# Binder mutations against a DsrE family protein

The target is a DsrE family protein from a Chloroflexota bacterium.

Target sequence: MHLVLCLLSGPRSEGAHTVKALATAALEGGHRVSVFLAGDGTGHGETLAPLRQAGARVVGCSADAAVRGWDRPGMPGRGSFVDLGEMAADADHLLVF

Starting minibinder: QKEKKEREAFMKEFAKAGSDGDTQEKLKKMFTKNAKFLEEAIEEKGEEIEERGISLKALKRQIDFLKKFVKILEKLMKEQ

Modelled complex:
Amino acid sequence: MHLVLCLLSGPRSEGAHTVKALATAALEGGHRVSVFLAGDGTGHGETLAPLRQAGARVVGCSADAAVRGWDRPGMPGRGSFVDLGEMAADADHLLVF
Amino acid sequence: QKEKKEREAFMKEFAKAGSDGDTQEKLKKMFTKNAKFLEEAIEEKGEEIEERGISLKALKRQIDFLKKFVKILEKLMKEQ
């Protein structure tokens, strides 16, 4: 199973907590997890490192991050909505927080 | 509100990236099923969900997003 979690809210948000809990449970169940960061969600740097280390793919919209002053060349997980489109085509479930 | 504006912008950008009709139909079907499932879960087990630390407010926002995105996908598929 491939679960895609889109996160639009920042590191202290209720949505961020829910995404982390869902992603952790899915990874423990042996499922593929992708997290896509958009809007204020592009402010998640190190807070999602444990998910990435556990095997989740974490990709953020570099344009959204740049508008907010967070984007830097060489940042891990830089991407765009093209990456989200590819994730969605492969996904069994896609949720937005 | 800012959250509503960000979700709308996300839907527009996502719809552009997922302009393939097969992907749009897949997402419409998936989002419709997910919205119905979450509505039923909240009605039947809302108290248990909150006892487990999951916000019903977050789930209700998820339902609203899924329903709005289904309408956007339906509109795009009709225009093709």

All structures and outcomes here are computed predictions of the binding interface, not measurements.

## Round 1: A58K and F65M

Binder Ala58 rests against target Glu14, and binder Phe65 against target Val96. With A58K and F65M, predicted affinity goes down, and the starting sequence remains the working design. Lys58 forms a salt bridge to Glu14 as binder Arg61 loses its own, while Met65 still touches Val96. Losing the aromatic ring may weaken packing, but neither mutation is tested alone.

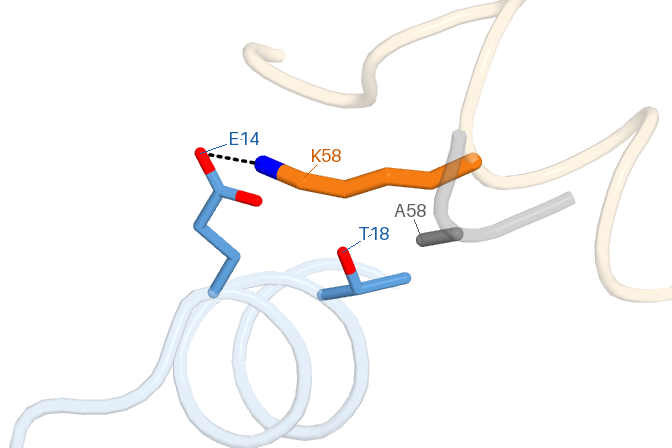
A58K beside target Glu14 and Thr18, with the old side chain gray, the new one orange and target residues blue. Throughout, dashed lines are the polar contacts of just the one model drawn; a bond that most other predictions lack is treated as absent in the text.

## Round 2: A58M and R61N

Binder Ala58 touches target Glu14, which forms a salt bridge with binder Arg61. A58M and R61N give a binder predicted to match the working design, and are not kept. Met58 touches Glu14, while Asn61 has no stable contact. The bridge may be dispensable, or new packing elsewhere may offset its loss.

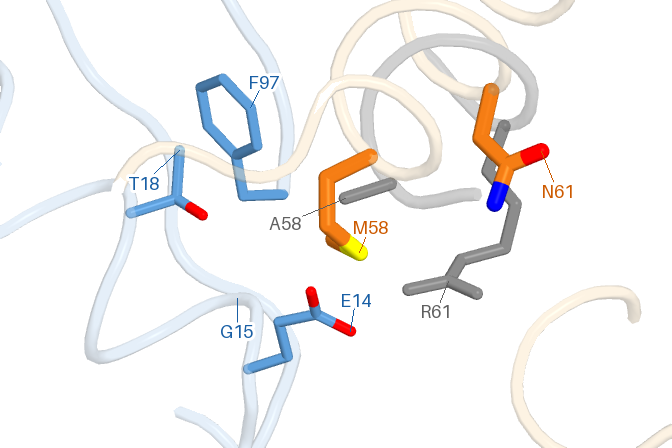
A58M and R61N near target Glu14, Thr18 and Phe97.

## Round 3: E6I and Q62K

Binder Glu6 pairs with target Arg68 and hydrogen-bonds to the backbone of target Asp40. Binder Gln62 lies against target Leu95 and Val96, hydrogen-bonding to the latter's backbone. The predicted consequence of E6I and Q62K is much worse binding, and both are dropped. No reliable bound structure emerges. Burying a lysine charge against a nonpolar strand is one possible cause.

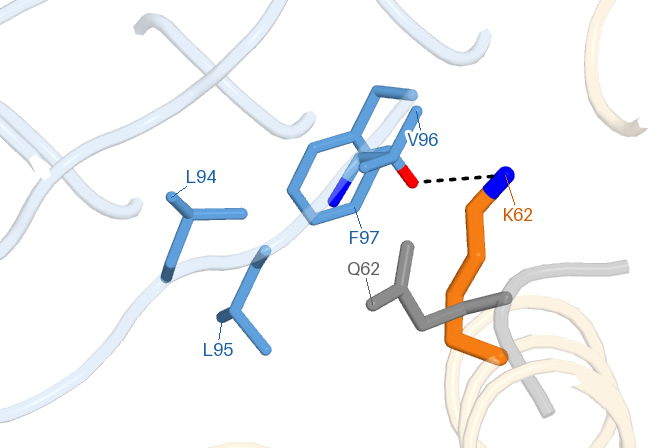
Q62K beside target Leu95, Val96 and Phe97.

## Round 4: E6T

Binder Glu6, though paired with target Arg68, also sits near the like charge of target Asp40. With E6T, predicted affinity is flat, and the working design stands. Thr6 trades the polar contacts for packing against target Leu8. This tolerance points toward Q62K as the likelier problem in round 3.

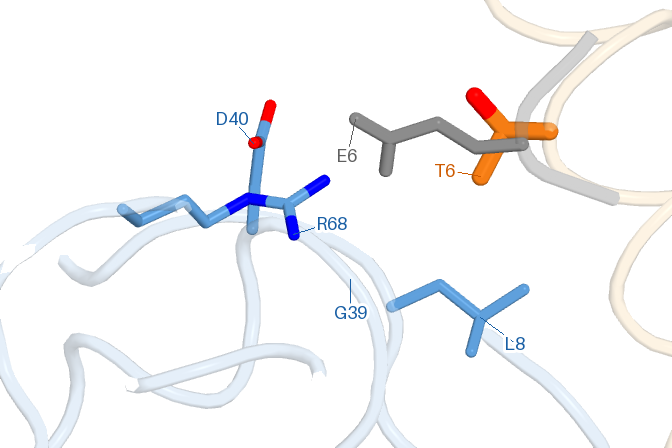
E6T near target Leu8, Asp40 and Arg68.

## Round 5: A15L and N34S

Binder Ala15, in helix 1, has no stable target contact, and Asn34, in helix 2, only grazes target His93, Leu94 and Leu95. A15L and N34S yield a better predicted binder, which becomes the working design.

Ser34 sits against His93 and hydrogen-bonds to the Leu94 backbone. Binder Phe37 and Leu38 gain packing, while binder Lys26 loses hydrogen bonds. The smaller serine may let helix 2 settle against the target strand, although Leu15, without a stable contact, could contribute indirectly.

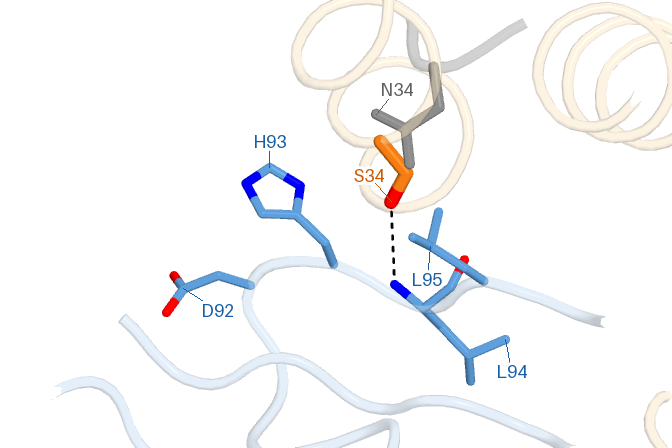
N34S beside target His93, Leu94 and Leu95.

## Round 6: S34R

Binder Ser34 engages target His93 and the Leu94 backbone. Modelled binding worsens sharply with S34R, which is discarded. The binder can no longer be placed with confidence, probably because arginine is too long for this close approach.

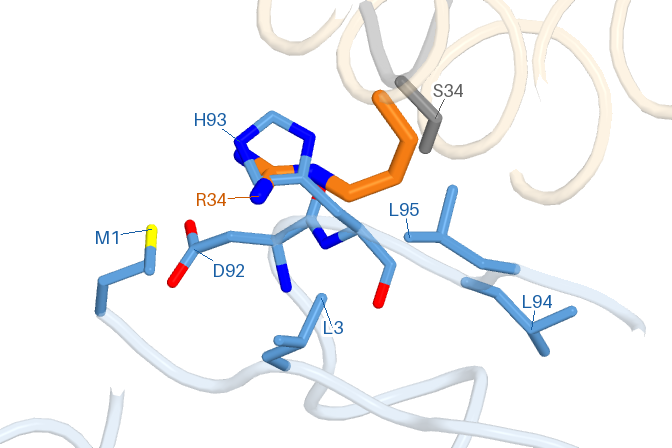
S34R, overlaid on the earlier design's pose, near target Asp92, His93 and Leu94.

## Round 7: F31H and F37H

Binder Phe31 contacts target Leu94, and binder Phe37 contacts target Met1 and His93. With F31H and F37H, predicted affinity falls, so both phenylalanines stay. The histidines still reach Leu94 and His93 respectively, but the Met1 contact and binder Ser34's hydrogen bond disappear. Smaller, more polar rings may cover this surface less well.

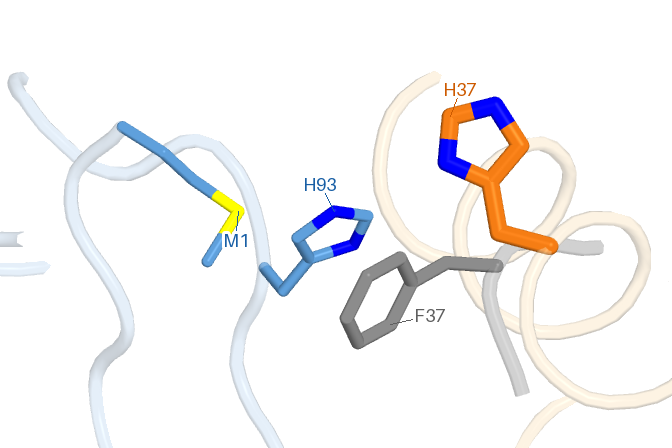
F37H beside target Met1 and His93.

## Round 8: K26T

Binder Lys26, in helix 2, now has no lasting target contact. K26T leaves the binder on par with the working design in prediction, and is not adopted. Thr26 also finds no stable partner, which probably explains the indifference.

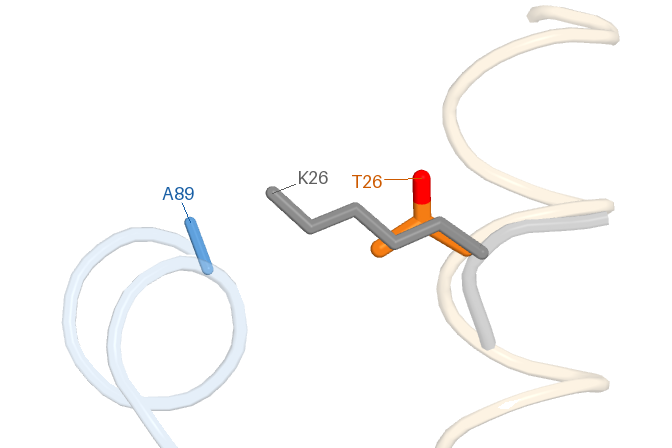
K26T near target Ala89.

## Round 9: I54F

Ile54, in a binder loop, nestles against Ala21 and Leu22 on a target helix. The computed effect of I54F is weaker binding, so isoleucine stays. Phe54 keeps both partners, but binder Arg52 loses target Ala25 and binder Phe37 loses target Met1. The bulkier ring may shift the binder, at a cost that new hydrogen bonds elsewhere do not repay.

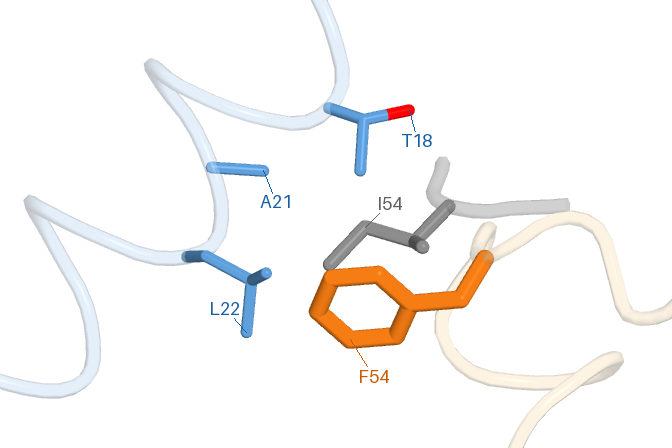
I54F beside target Thr18, Ala21 and Leu22.

## Round 10: E13A and F31Y

Binder Glu13 leans on target Phe81, and binder Phe31 on target Leu94. With E13A and F31Y, predicted affinity is down, and neither is kept. Both contacts persist and others appear, so the contacts do not explain the decline.

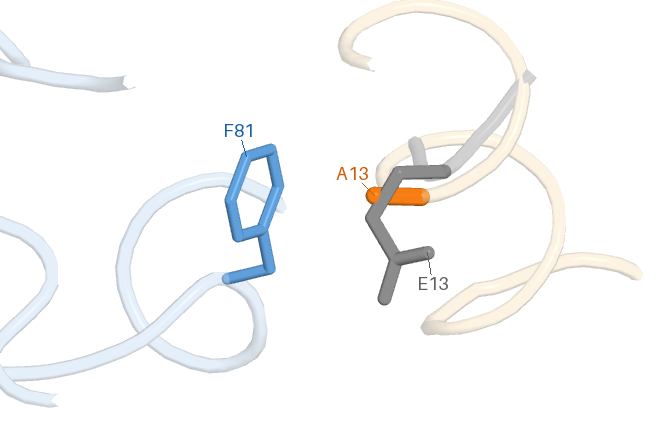
E13A beside target Phe81.

## Round 11: E13I and Q62F

Binder Glu13 touches target Phe81, while binder Gln62 spans target Leu95, Val96 and Phe97. E13I and Q62F give a far poorer predicted binder and are rejected. No dependable complex is obtained. As in round 3, a Gln62 replacement accompanies the collapse, suggesting that its slim, neutral amide matters, though E13I may share responsibility.

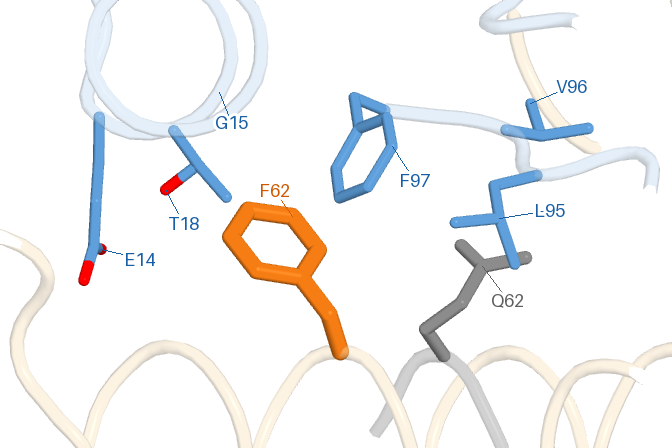
Q62F near target Leu95, Val96 and Phe97.

## Round 12: K33S and F37H

Binder Lys33 forms a salt bridge with target Asp92 and touches target His93; binder Phe37 covers target Met1 and His93. Binding is expected to worsen with K33S and F37H, so the working design stands. Ser33 loses the bridge and only brushes His93, while His37 again misses Met1. Either loss could account for the result.

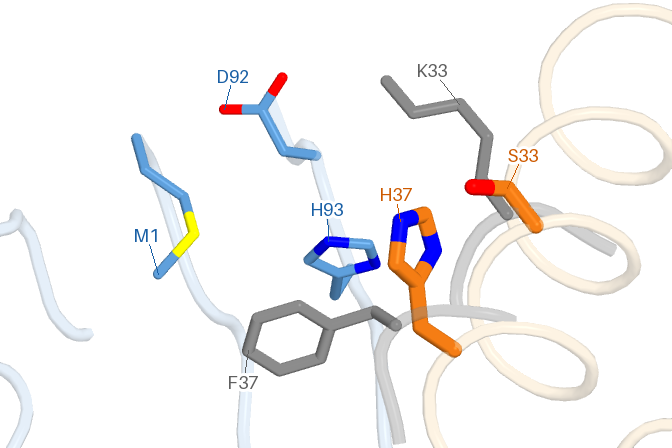
K33S and F37H near target Met1, Asp92 and His93.

## Round 13: K26L

Binder Lys26 still lacks a stable target partner. With K26L, predicted affinity is flat, and lysine stays. Leu26 does not engage either, so this side chain appears to contribute little.

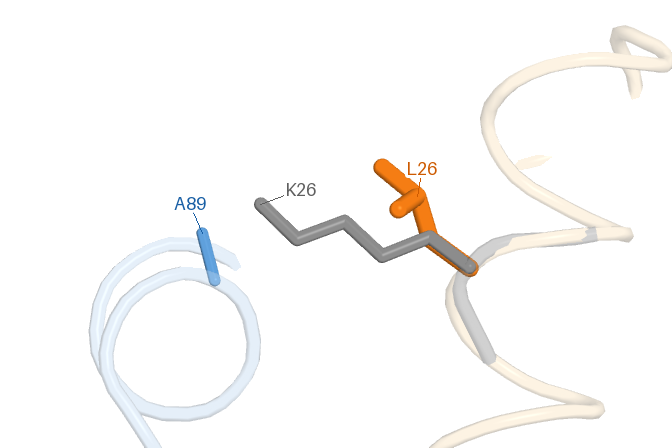
K26L near target Ala89.

## Round 14: S34A

Binder Ser34 touches target His93 and hydrogen-bonds to the backbone of target Leu94. S34A makes a poorer predicted binder than the working design and is dropped. Ala34 only skims the strand. Small size alone therefore seems insufficient, and the serine hydroxyl probably helps anchor the helix.

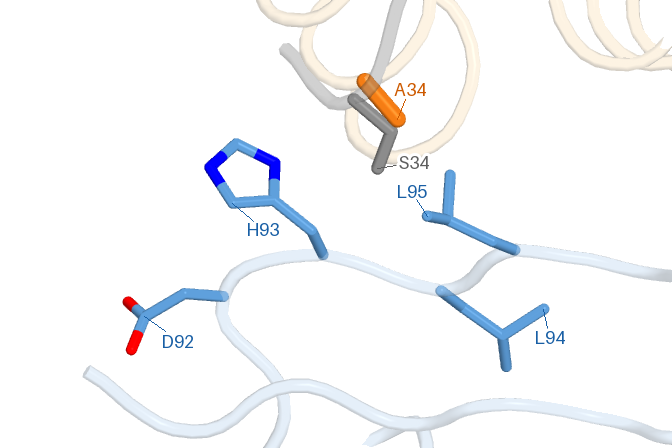
S34A beside target His93, Leu94 and Leu95.

## Round 15: A58L

Binder Ala58, in helix 3, now scarcely reaches target Glu14. Predicted binding improves with A58L, which joins the working design. Leu58 contacts target Glu14, Thr18 and Phe97, and binder Ser55 gains a hydrogen bond to Glu14, although binder Phe37 loses target Met1. The branched, nonpolar side chain probably fills space that alanine leaves empty. Lysine and methionine, tried earlier alongside other mutations, reach only Glu14.

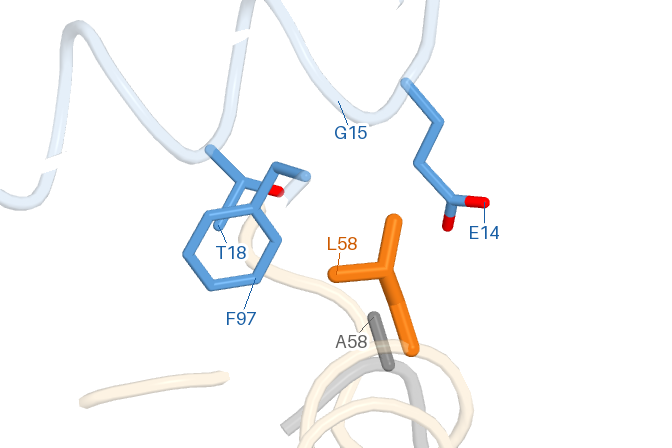
A58L beside target Glu14, Thr18 and Phe97.

## Round 16: F10Y and R52L

Binder Phe10 sits among target Cys6, Leu8, Ala38, Phe81, Leu84 and Val96. Binder Arg52 touches target Ala25 and hydrogen-bonds through its backbone to target His17. With F10Y and R52L, predicted affinity goes up, and both are kept.

Tyr10 retains only Leu8, Ala38 and Phe81, and Leu52 just grazes target Ala21 and Ala25. Meanwhile, binder Arg7 gains packing against Leu8 and Val96 and switches its hydrogen bond from the Val96 backbone to target Ser9. The mutated residues' own contacts do not explain the gain, which may reflect a resettling of helix 1. Neither mutation can be credited alone.

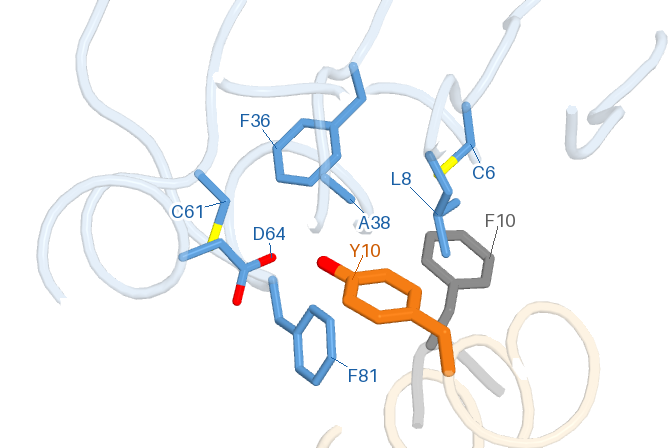
F10Y among target Leu8, Ala38 and Phe81.

## The final design and what the predictions favor

The best design carries F10Y, A15L, N34S, R52L and A58L, and is predicted to bind far better than the start.

Final sequence: QKEKKEREAYMKEFLKAGSDGDTQEKLKKMFTKSAKFLEEAIEEKGEEIEELGISLKLLKRQIDFLKKFVKILEKLMKEQ

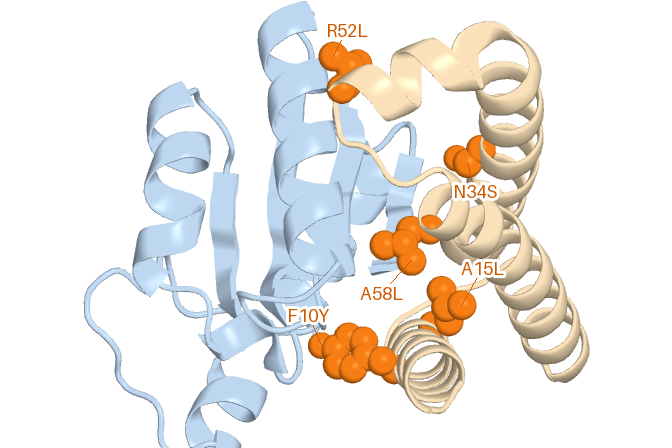
The final complex, with the target pale blue, the binder pale orange and the mutated side chains as orange spheres.

The predictions favor a largely nonpolar interface with a few polar anchors. Aromatic residues at binder positions 10 and 14 meet target Phe81, while binder Phe31 and Phe37 cover target Leu94 and His93. Branched aliphatic residues suit binder position 54, against target Ala21 and Leu22, and position 58, against target Thr18 and Phe97. The favored anchors are binder Ser34, which hydrogen-bonds to His93 in the final model, and binder Gln62, which bonds to the target's Val96 backbone. Binder positions 6 and 26 tolerate the single mutations tried.

In the binder, the predictions argue against arginine or alanine at 34 and phenylalanine at 54. Less certainly, because these mutations come only in pairs, they also discourage replacing Gln62 or putting more polar rings at 31 and 37.